Q: The target is a DUF4283 domain-containing protein from Acorus.

Target sequence: MEQERLSSIPVWVRLPNLPLHLWEEDCLSRIGSTIGVPLYADSATLQCRRAAYARICVEVQASKALPDSFLVDIAPGRRETFKVDYD

Starting minibinder: MLKFFLVEVVKKDDNGDDVVIKPLPIIYNPDSEFSLKDLLREVFKELKNEFGDDIEFVLYEIN

In silico complex, binder last:
């Protein structure tokens, strides 16, 4: 009777004003991993053609609470919060 | 090298089940003058101010 009922779907995620040093594929993958399973970034993100936001596709579980922000401690004494938007 | 964490704020619902009410990713710089422990202490204090003292925290490191 026990059956896996978790469904997952791909969701596009926008990261407005993401600091540019976090646009590296490894960093984007790890940010995506805090949300779900990272799949890929769009071409404008990989080519840095659009500065306003990075955009990545993440596979998420339908029942899971999703972050709407994340915290970055980049430099001594500097802590900033950034939005996460879902399409 | 940056370290990536997920903090989950957890609260009991009316059935006694744990519910994640806020997932919060954290990107930590180990070269910071503040230790991870000190950063998390401040973050947990702010989250308790926002959600009340009857919450719990679960921490995951993201590789």
């Amino acid at each position: 009777m026990e059956q896996e009922r978790l469904s997952s779907i791909p969701v596009w995620v926008r990261l407005p004003n993401l600091p540019l040093h976090l646009w590296e594929e490894d960093c984007l993958s790890r940010i995506g991993s805090t949300i779900g399973v990272p799949l890929y970034a769009d071409s404008a993100t990989l080519q840095c053609r659009r500065a306003a936001y990075a955009r990545i596709c993440v596979e998420v579980q339908a029942s899971k609470a999703l972050p709407d922000s994340f915290l970055v401690d980049i430099a001594p004494g500097r802590r900033e919060t950034f939005k996460v938007d879902y399409d | 090298m940056l370290k990536f964490f997920l903090v989950e704020v957890v609260k009991k619902d009316d059935n006694g089940d744990d519910v994640v009410i806020k997932p919060l990713p954290i990107i930590y710089n180990p070269d910071s003058e503040f230790s991870l422990k000190d950063l998390l202490r401040e973050v947990f204090k702010e989250l308790k101010n926002e959600f009340g003292d009857d919450i719990e925290f679960v921490l995951y490191e993201i590789n």

A: All structures and outcomes here are computational predictions, and real binding may differ.

Q: What does Glu33Leu do in the binder?

A: It leaves predicted binding about the same, so the parent sequence stays. Either side chain at this loop position rests against target Pro76, suggesting that the contact needs no charge.

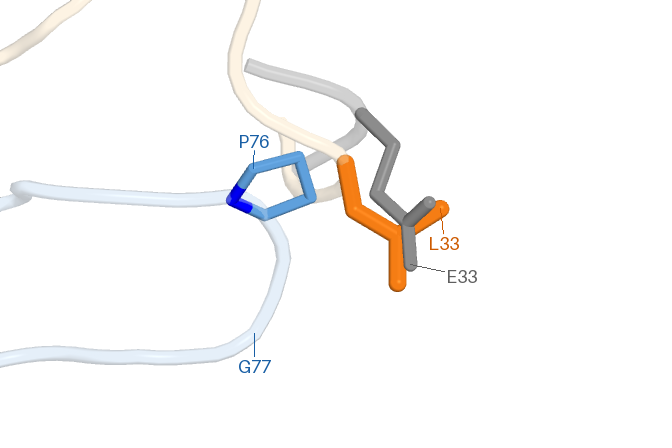
Glu33Leu near target Pro76 and Gly77, with the old side chain gray, the new one orange and target residues blue. Only one of the repeated predictions is pictured each time, with dashes for its possible hydrogen bonds; the text goes by what most predictions agree on, which may be fewer bonds.

Q: And Glu42Arg, in the helix?

A: The variant ties in silico and is set aside. Glu42 forms a salt bridge with target Arg79, which the arginine only grazes, so that bridge appears dispensable.

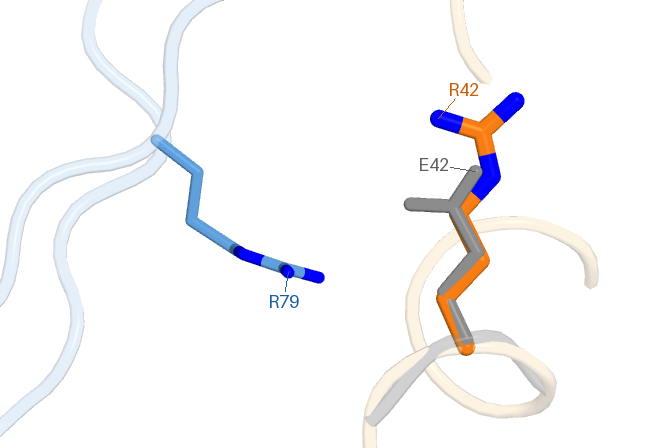
Glu42Arg beside target Arg79.

Q: What about Leu6Phe, Asn29Thr and Phe34Gln together?

A: They are predicted to impair binding and are dropped. Phe6, in the first strand, sits more closely against target Thr34, and Thr29 stays marginal to target Asp73, but loop residue 34 loses its contact with target Gly77. That loss may matter, though no mutation is isolated.

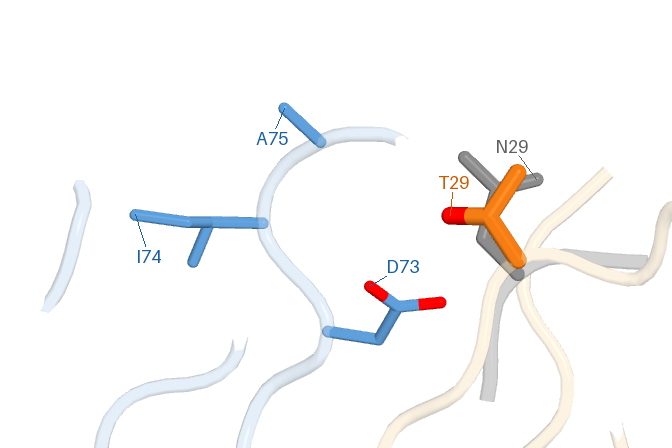
Asn29Thr with target Asp73, Ile74 and Ala75.

Q: How do Leu24Phe, Tyr28Trp and Leu59Asp fare?

A: The modelled interface improves, and this becomes the parent sequence. In the second strand, which pairs with a target strand, residue 24 shifts its packing from target Phe70 to Leu71. Trp28 only skims the target, and residue 59 makes no stable contact before or after. Elsewhere, binder Glu33 gains a hydrogen bond to the backbone of target Gly77, while target Arg79 gains packing from binder Phe34 and loses a salt bridge to binder Glu46. Phenylalanine plausibly suits the hydrophobic target strand, but the credit belongs to the set.

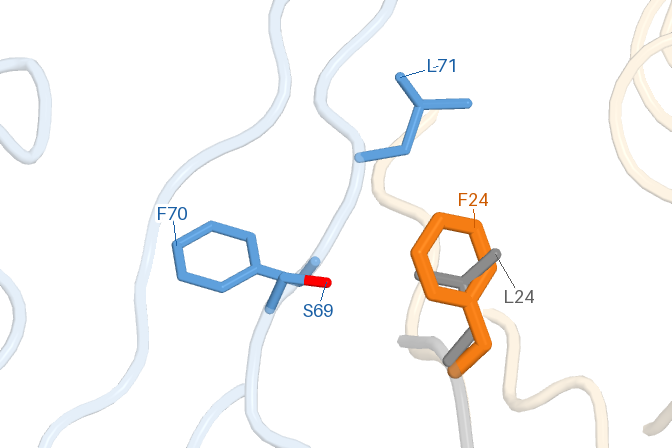
Leu24Phe with target Ser69, Phe70 and Leu71.

Q: What happens with Lys3Thr, Pro23Asp and Phe34Tyr?

A: This is expected to be a much weaker binder and is not kept. It has no reliable placement on the target. In the parent sequence, Lys3 brushes target Arg30, Phe34 lies against target Arg79, and Pro23 nestles against target Ala65, Leu66 and Pro67. A charge on that nonpolar patch is one possible cause.

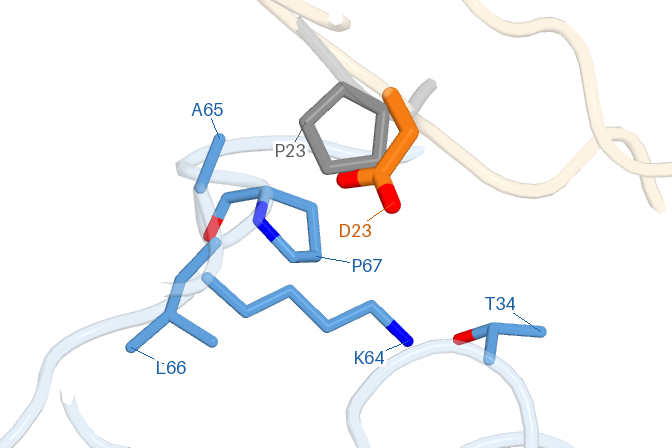
Pro23Asp overlaid on the parent pose, with target Thr34, Ala65, Leu66 and Pro67.

Q: And Lys22Asn, Ile27His and Ser32Tyr?

A: The variant greatly underperforms in silico and is discarded. Its binding mode is uncertain, so only the old contacts offer clues. Lys22 forms a salt bridge with target Asp68, Ser32 touches target Ile74 and Ala75, and Ile27 fits against target Ile31, Phe70 and Val72. Polar histidine may suit that hydrophobic cluster poorly, although the other mutations could contribute.

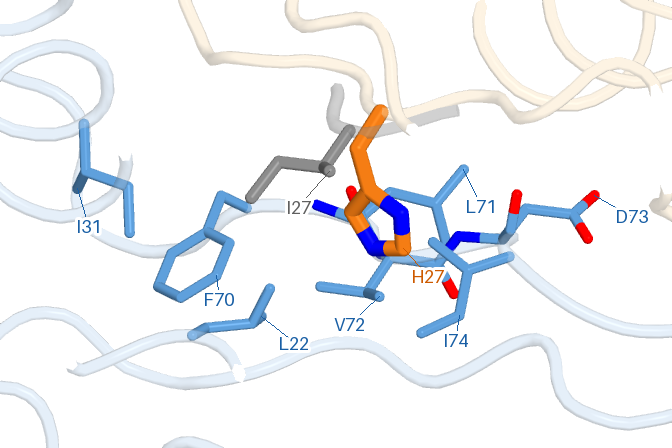
Ile27His overlaid on the parent pose, with target Leu22, Ile31, Phe70 and Val72.

Q: What comes of Phe4Tyr, Leu39Asn and Asn63Asp?

A: The modelled interface deteriorates sharply, so the parent sequence stands. Residue 4 keeps target Arg30 and Ile31 but loses Cys27. Helix residue 39 trades packing against target Leu71, Asp73 and Arg79 for a hydrogen bond to Asp73, and the backbone of binder Asp63 bonds to target Arg30. The new polar contacts apparently cannot replace the lost packing.

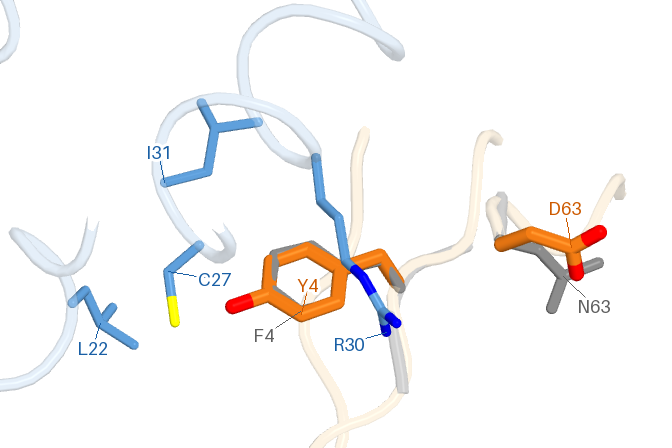
Phe4Tyr and Asn63Asp with target Cys27, Arg30 and Ile31.

Q: What does Asp18Pro do?

A: Predicted binding is essentially unchanged, and the mutation is left out. Neither residue at this second-strand position holds a lasting contact with the target.

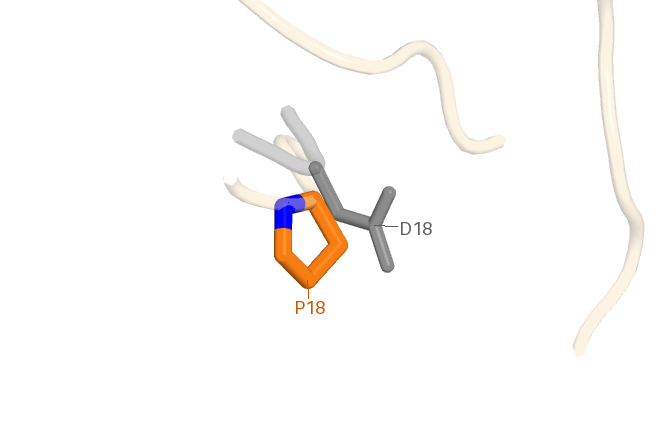
Asp18Pro, with no target residue near enough to draw.

Q: And Val20Asn, along the same strand?

A: It is predicted to impair binding severely and is rejected. Both residues merely graze target Ala65, so their contacts do not explain the result. Valine favors strands far more than asparagine does, and may support the binder's fold.

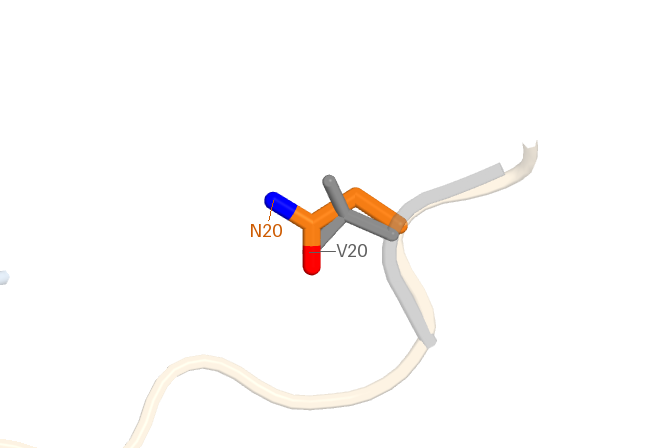
Val20Asn, with no target residue near enough to draw.

Q: What about the reversion Trp28Tyr?

A: The two perform about equally in silico, so Trp28 stays. Both rings only skim target Asp73, which suggests that tryptophan contributes little to the earlier gain. The bond from binder Glu33 to target Gly77 disappears at no evident cost.

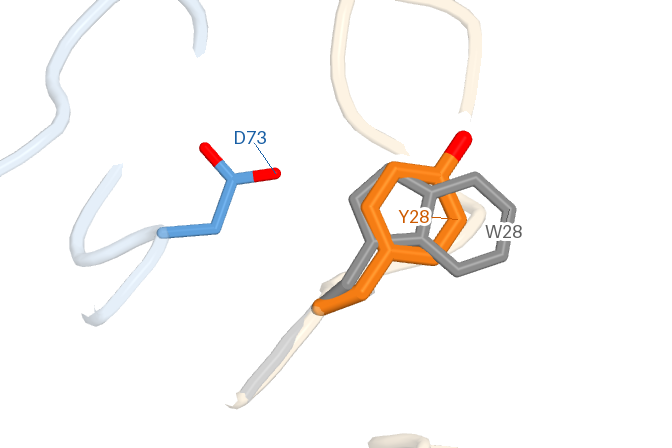
Trp28Tyr beside target Asp73.

Q: How does Phe34Ile fare?

A: It is expected to give a stronger binder and joins the parent sequence. Phenylalanine leans on target Arg79, whereas isoleucine only lightly touches that residue and target Asp73. The contacts do not account for the gain; perhaps the smaller side chain fits the binder's loop better.

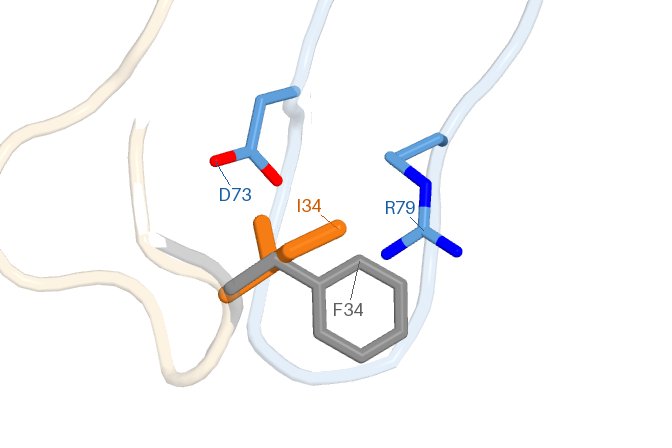
Phe34Ile with target Asp73 and Arg79.

Q: What follows from Pro23Tyr, Asn29Tyr and Asn63Trp?

A: The variant is far inferior by the score and is dropped. Residue 29 goes from grazing target Asp73 to hydrogen bonding with target His21 and packing along target Val72 to Ile74. Tyr23 exchanges target Leu66 for Lys64, and Trp63 remains peripheral. The added contacts do not explain the decline; losing proline's rigidity or fit is one possibility.

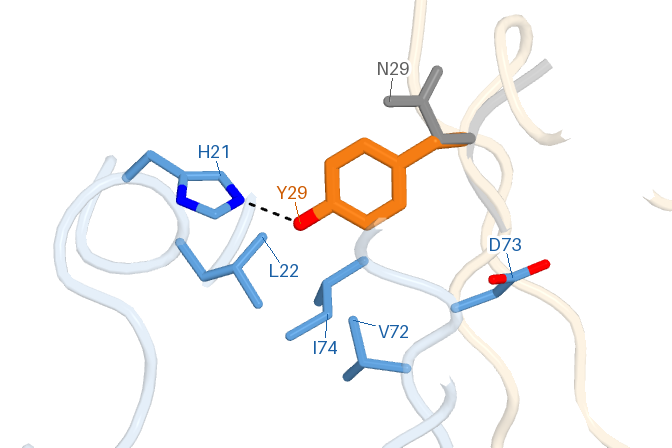
Asn29Tyr with target His21, Val72, Asp73 and Ile74.

Q: And Leu2Tyr, near the binder's N-terminus?

A: It makes no appreciable difference to predicted binding, so Leu2 remains. Leucine hardly reaches target Leu22 and Arg30, while tyrosine contacts target His21 and Leu22 and hydrogen bonds to His21 and the backbone of target Ile74. The cost of shedding water may offset those bonds.

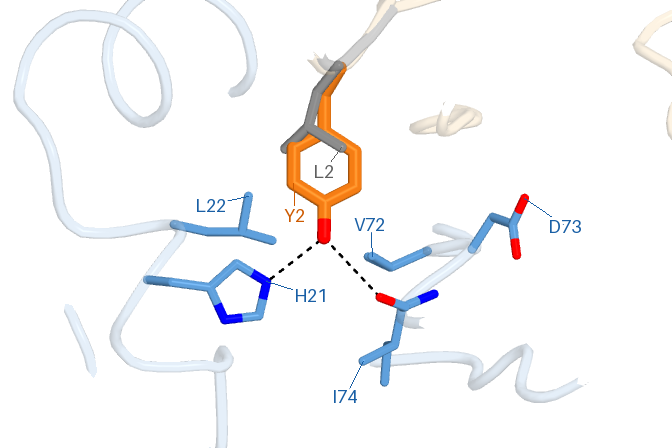
Leu2Tyr with target His21, Leu22 and Ile74.

Q: What about Ile62Glu, at the other end?

A: The modelled interface deteriorates greatly, and isoleucine is retained. In the parent sequence, Ile62 lies against target Arg30 and hydrogen bonds to it through its own backbone. Glutamate might seem a natural partner for arginine, yet the variant finds no dependable pose. Nonpolar bulk probably matters more here.

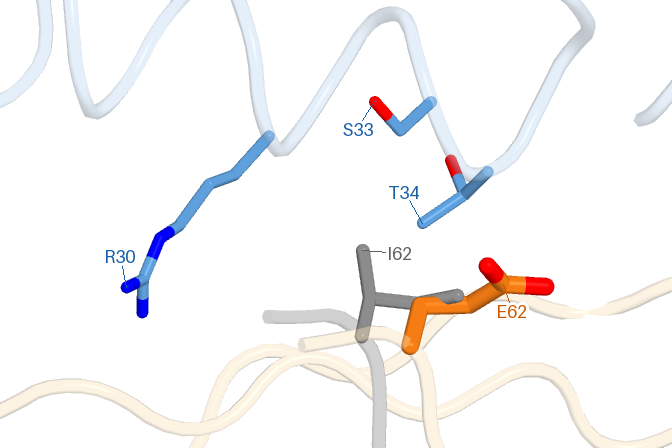
Ile62Glu with target Arg30, Ser33 and Thr34.

Q: What does Leu39Lys do?

A: A far weaker binder is expected, so Leu39 stays. In the current parent sequence, leucine only brushes target Leu71 and Arg79, yet with lysine the complex cannot be placed reliably. The charge may disturb the helix's packing within the binder or repel target Arg79. A need for hydrophobicity would also fit the earlier variant containing Leu39Asn.

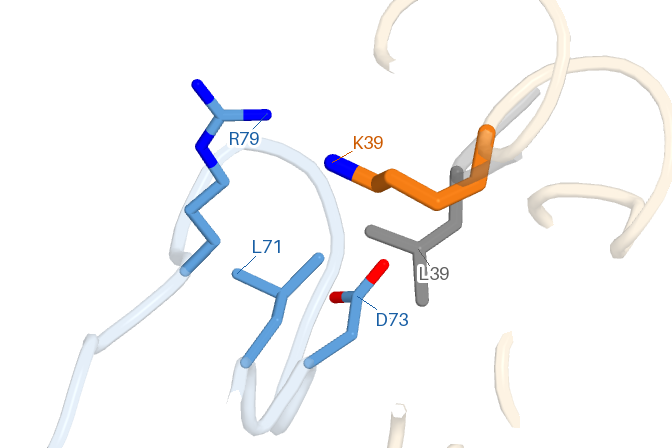
Leu39Lys with target Leu71, Asp73 and Arg79.

Q: How about Leu2Arg, Pro23Phe and Ile27Tyr?

A: Together they underperform by a wide margin in silico and are not adopted. No trustworthy pose emerges. Leu2 is peripheral, but Pro23 covers target Ala65 to Pro67, and Ile27 meets target Ile31, Phe70 and Val72. Aromatic rings may be too bulky for those sites.

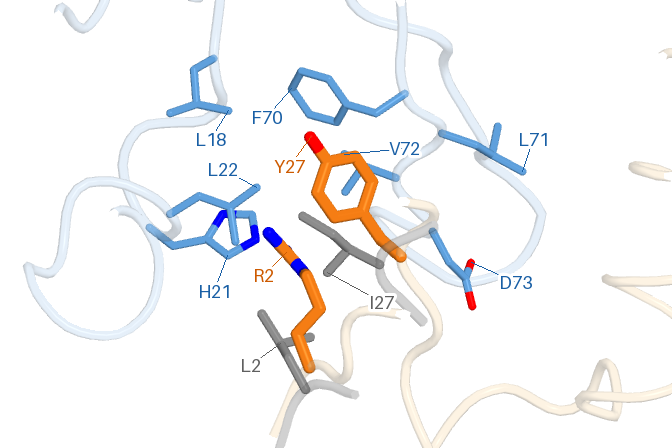
Ile27Tyr and Leu2Arg overlaid on the parent pose, with target His21, Leu22, Phe70 and Val72.

Q: And Lys3His, Leu6Lys and Ile26Lys?

A: They are predicted to impair binding heavily, and none is kept. The variant's position on the target is unresolved. In the parent sequence, Lys3 grazes target Arg30, while Leu6 and Ile26 press against target Thr34 and Leu71, respectively. Charging two hydrophobic strand positions could disrupt the interface or the fold.

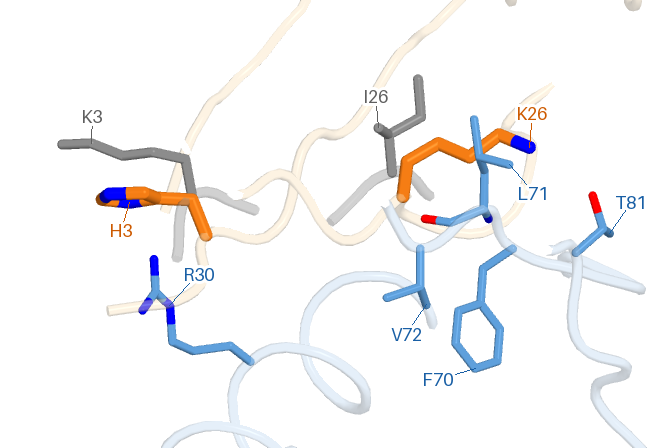
Lys3His and Ile26Lys overlaid on the parent pose, with target Arg30, Phe70, Leu71 and Val72.

Q: What happens with Glu33Asp?

A: It outperforms the parent sequence in silico and is carried forward. Aspartate keeps the contact with target Pro76 and adds a hydrogen bond to the backbone of target Gly77. The backbone of binder Asn29 also bonds to target Asp73, and binder Ile62 meets target Thr34. The shorter side chain may seat the loop better, since losing the Gly77 bond costs little in an earlier variant.

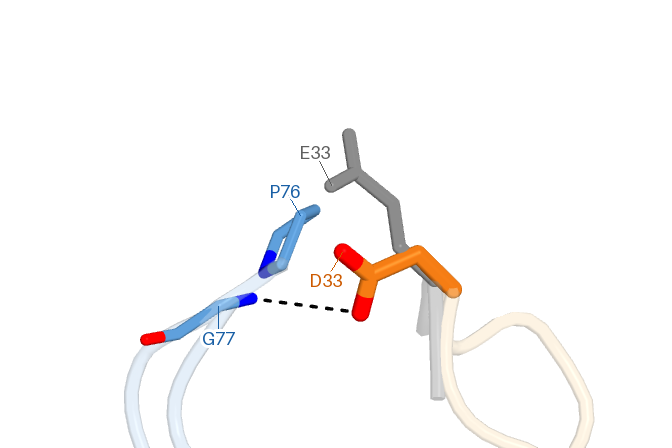
Glu33Asp with target Pro76 and Gly77.

Q: Which design is best overall?

A: The one carrying Leu24Phe, Tyr28Trp, Glu33Asp, Phe34Ile and Leu59Asp. It is far superior to the start by the score, and its interface is predicted with confidence.

Final sequence: MLKFFLVEVVKKDDNGDDVVIKPFPIIWNPDSDISLKDLLREVFKELKNEFGDDIEFVDYEIN

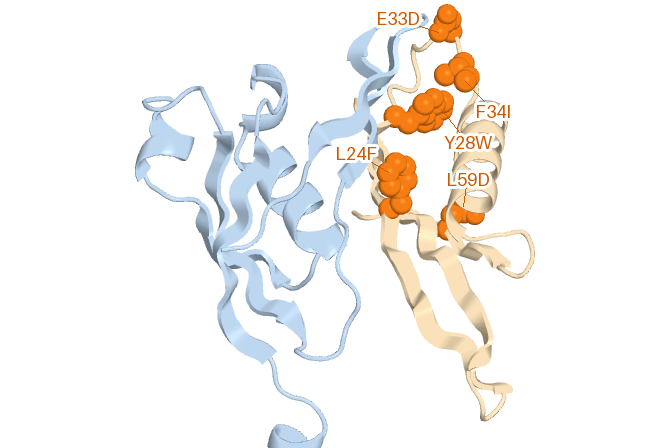
The final complex, with the target pale blue, the binder pale orange and side chains that differ from the start as orange spheres.

Q: What does this target want from a binder?

A: The predictions favor a hydrophobic strand that pairs with the target's own, through backbone bonds from binder Pro25 and Ile27 to target Leu71 and, for Ile27, Asp73. Along it, Pro23 covers target Ala65 to Pro67, Phe24 and Ile26 meet target Leu71, and Ile27 fits among target Leu22, Ile31, Phe70 and Val72. Nonpolar binder residues surround this strand, with Phe4 and Ile62 against a target helix and Leu39 against target Leu71. In the binder's loop, the preference is for a short aspartate at 33 and isoleucine over phenylalanine at 34.

The predictions disfavor lysine at binder position 39, glutamate at 62 and asparagine at 20. Polar or aromatic replacements at 23 and 27 also look risky, though that evidence comes only from combined mutations. Preserving nonpolar packing appears to matter more than adding hydrogen bonds at the rim or keeping a salt bridge to target Arg79.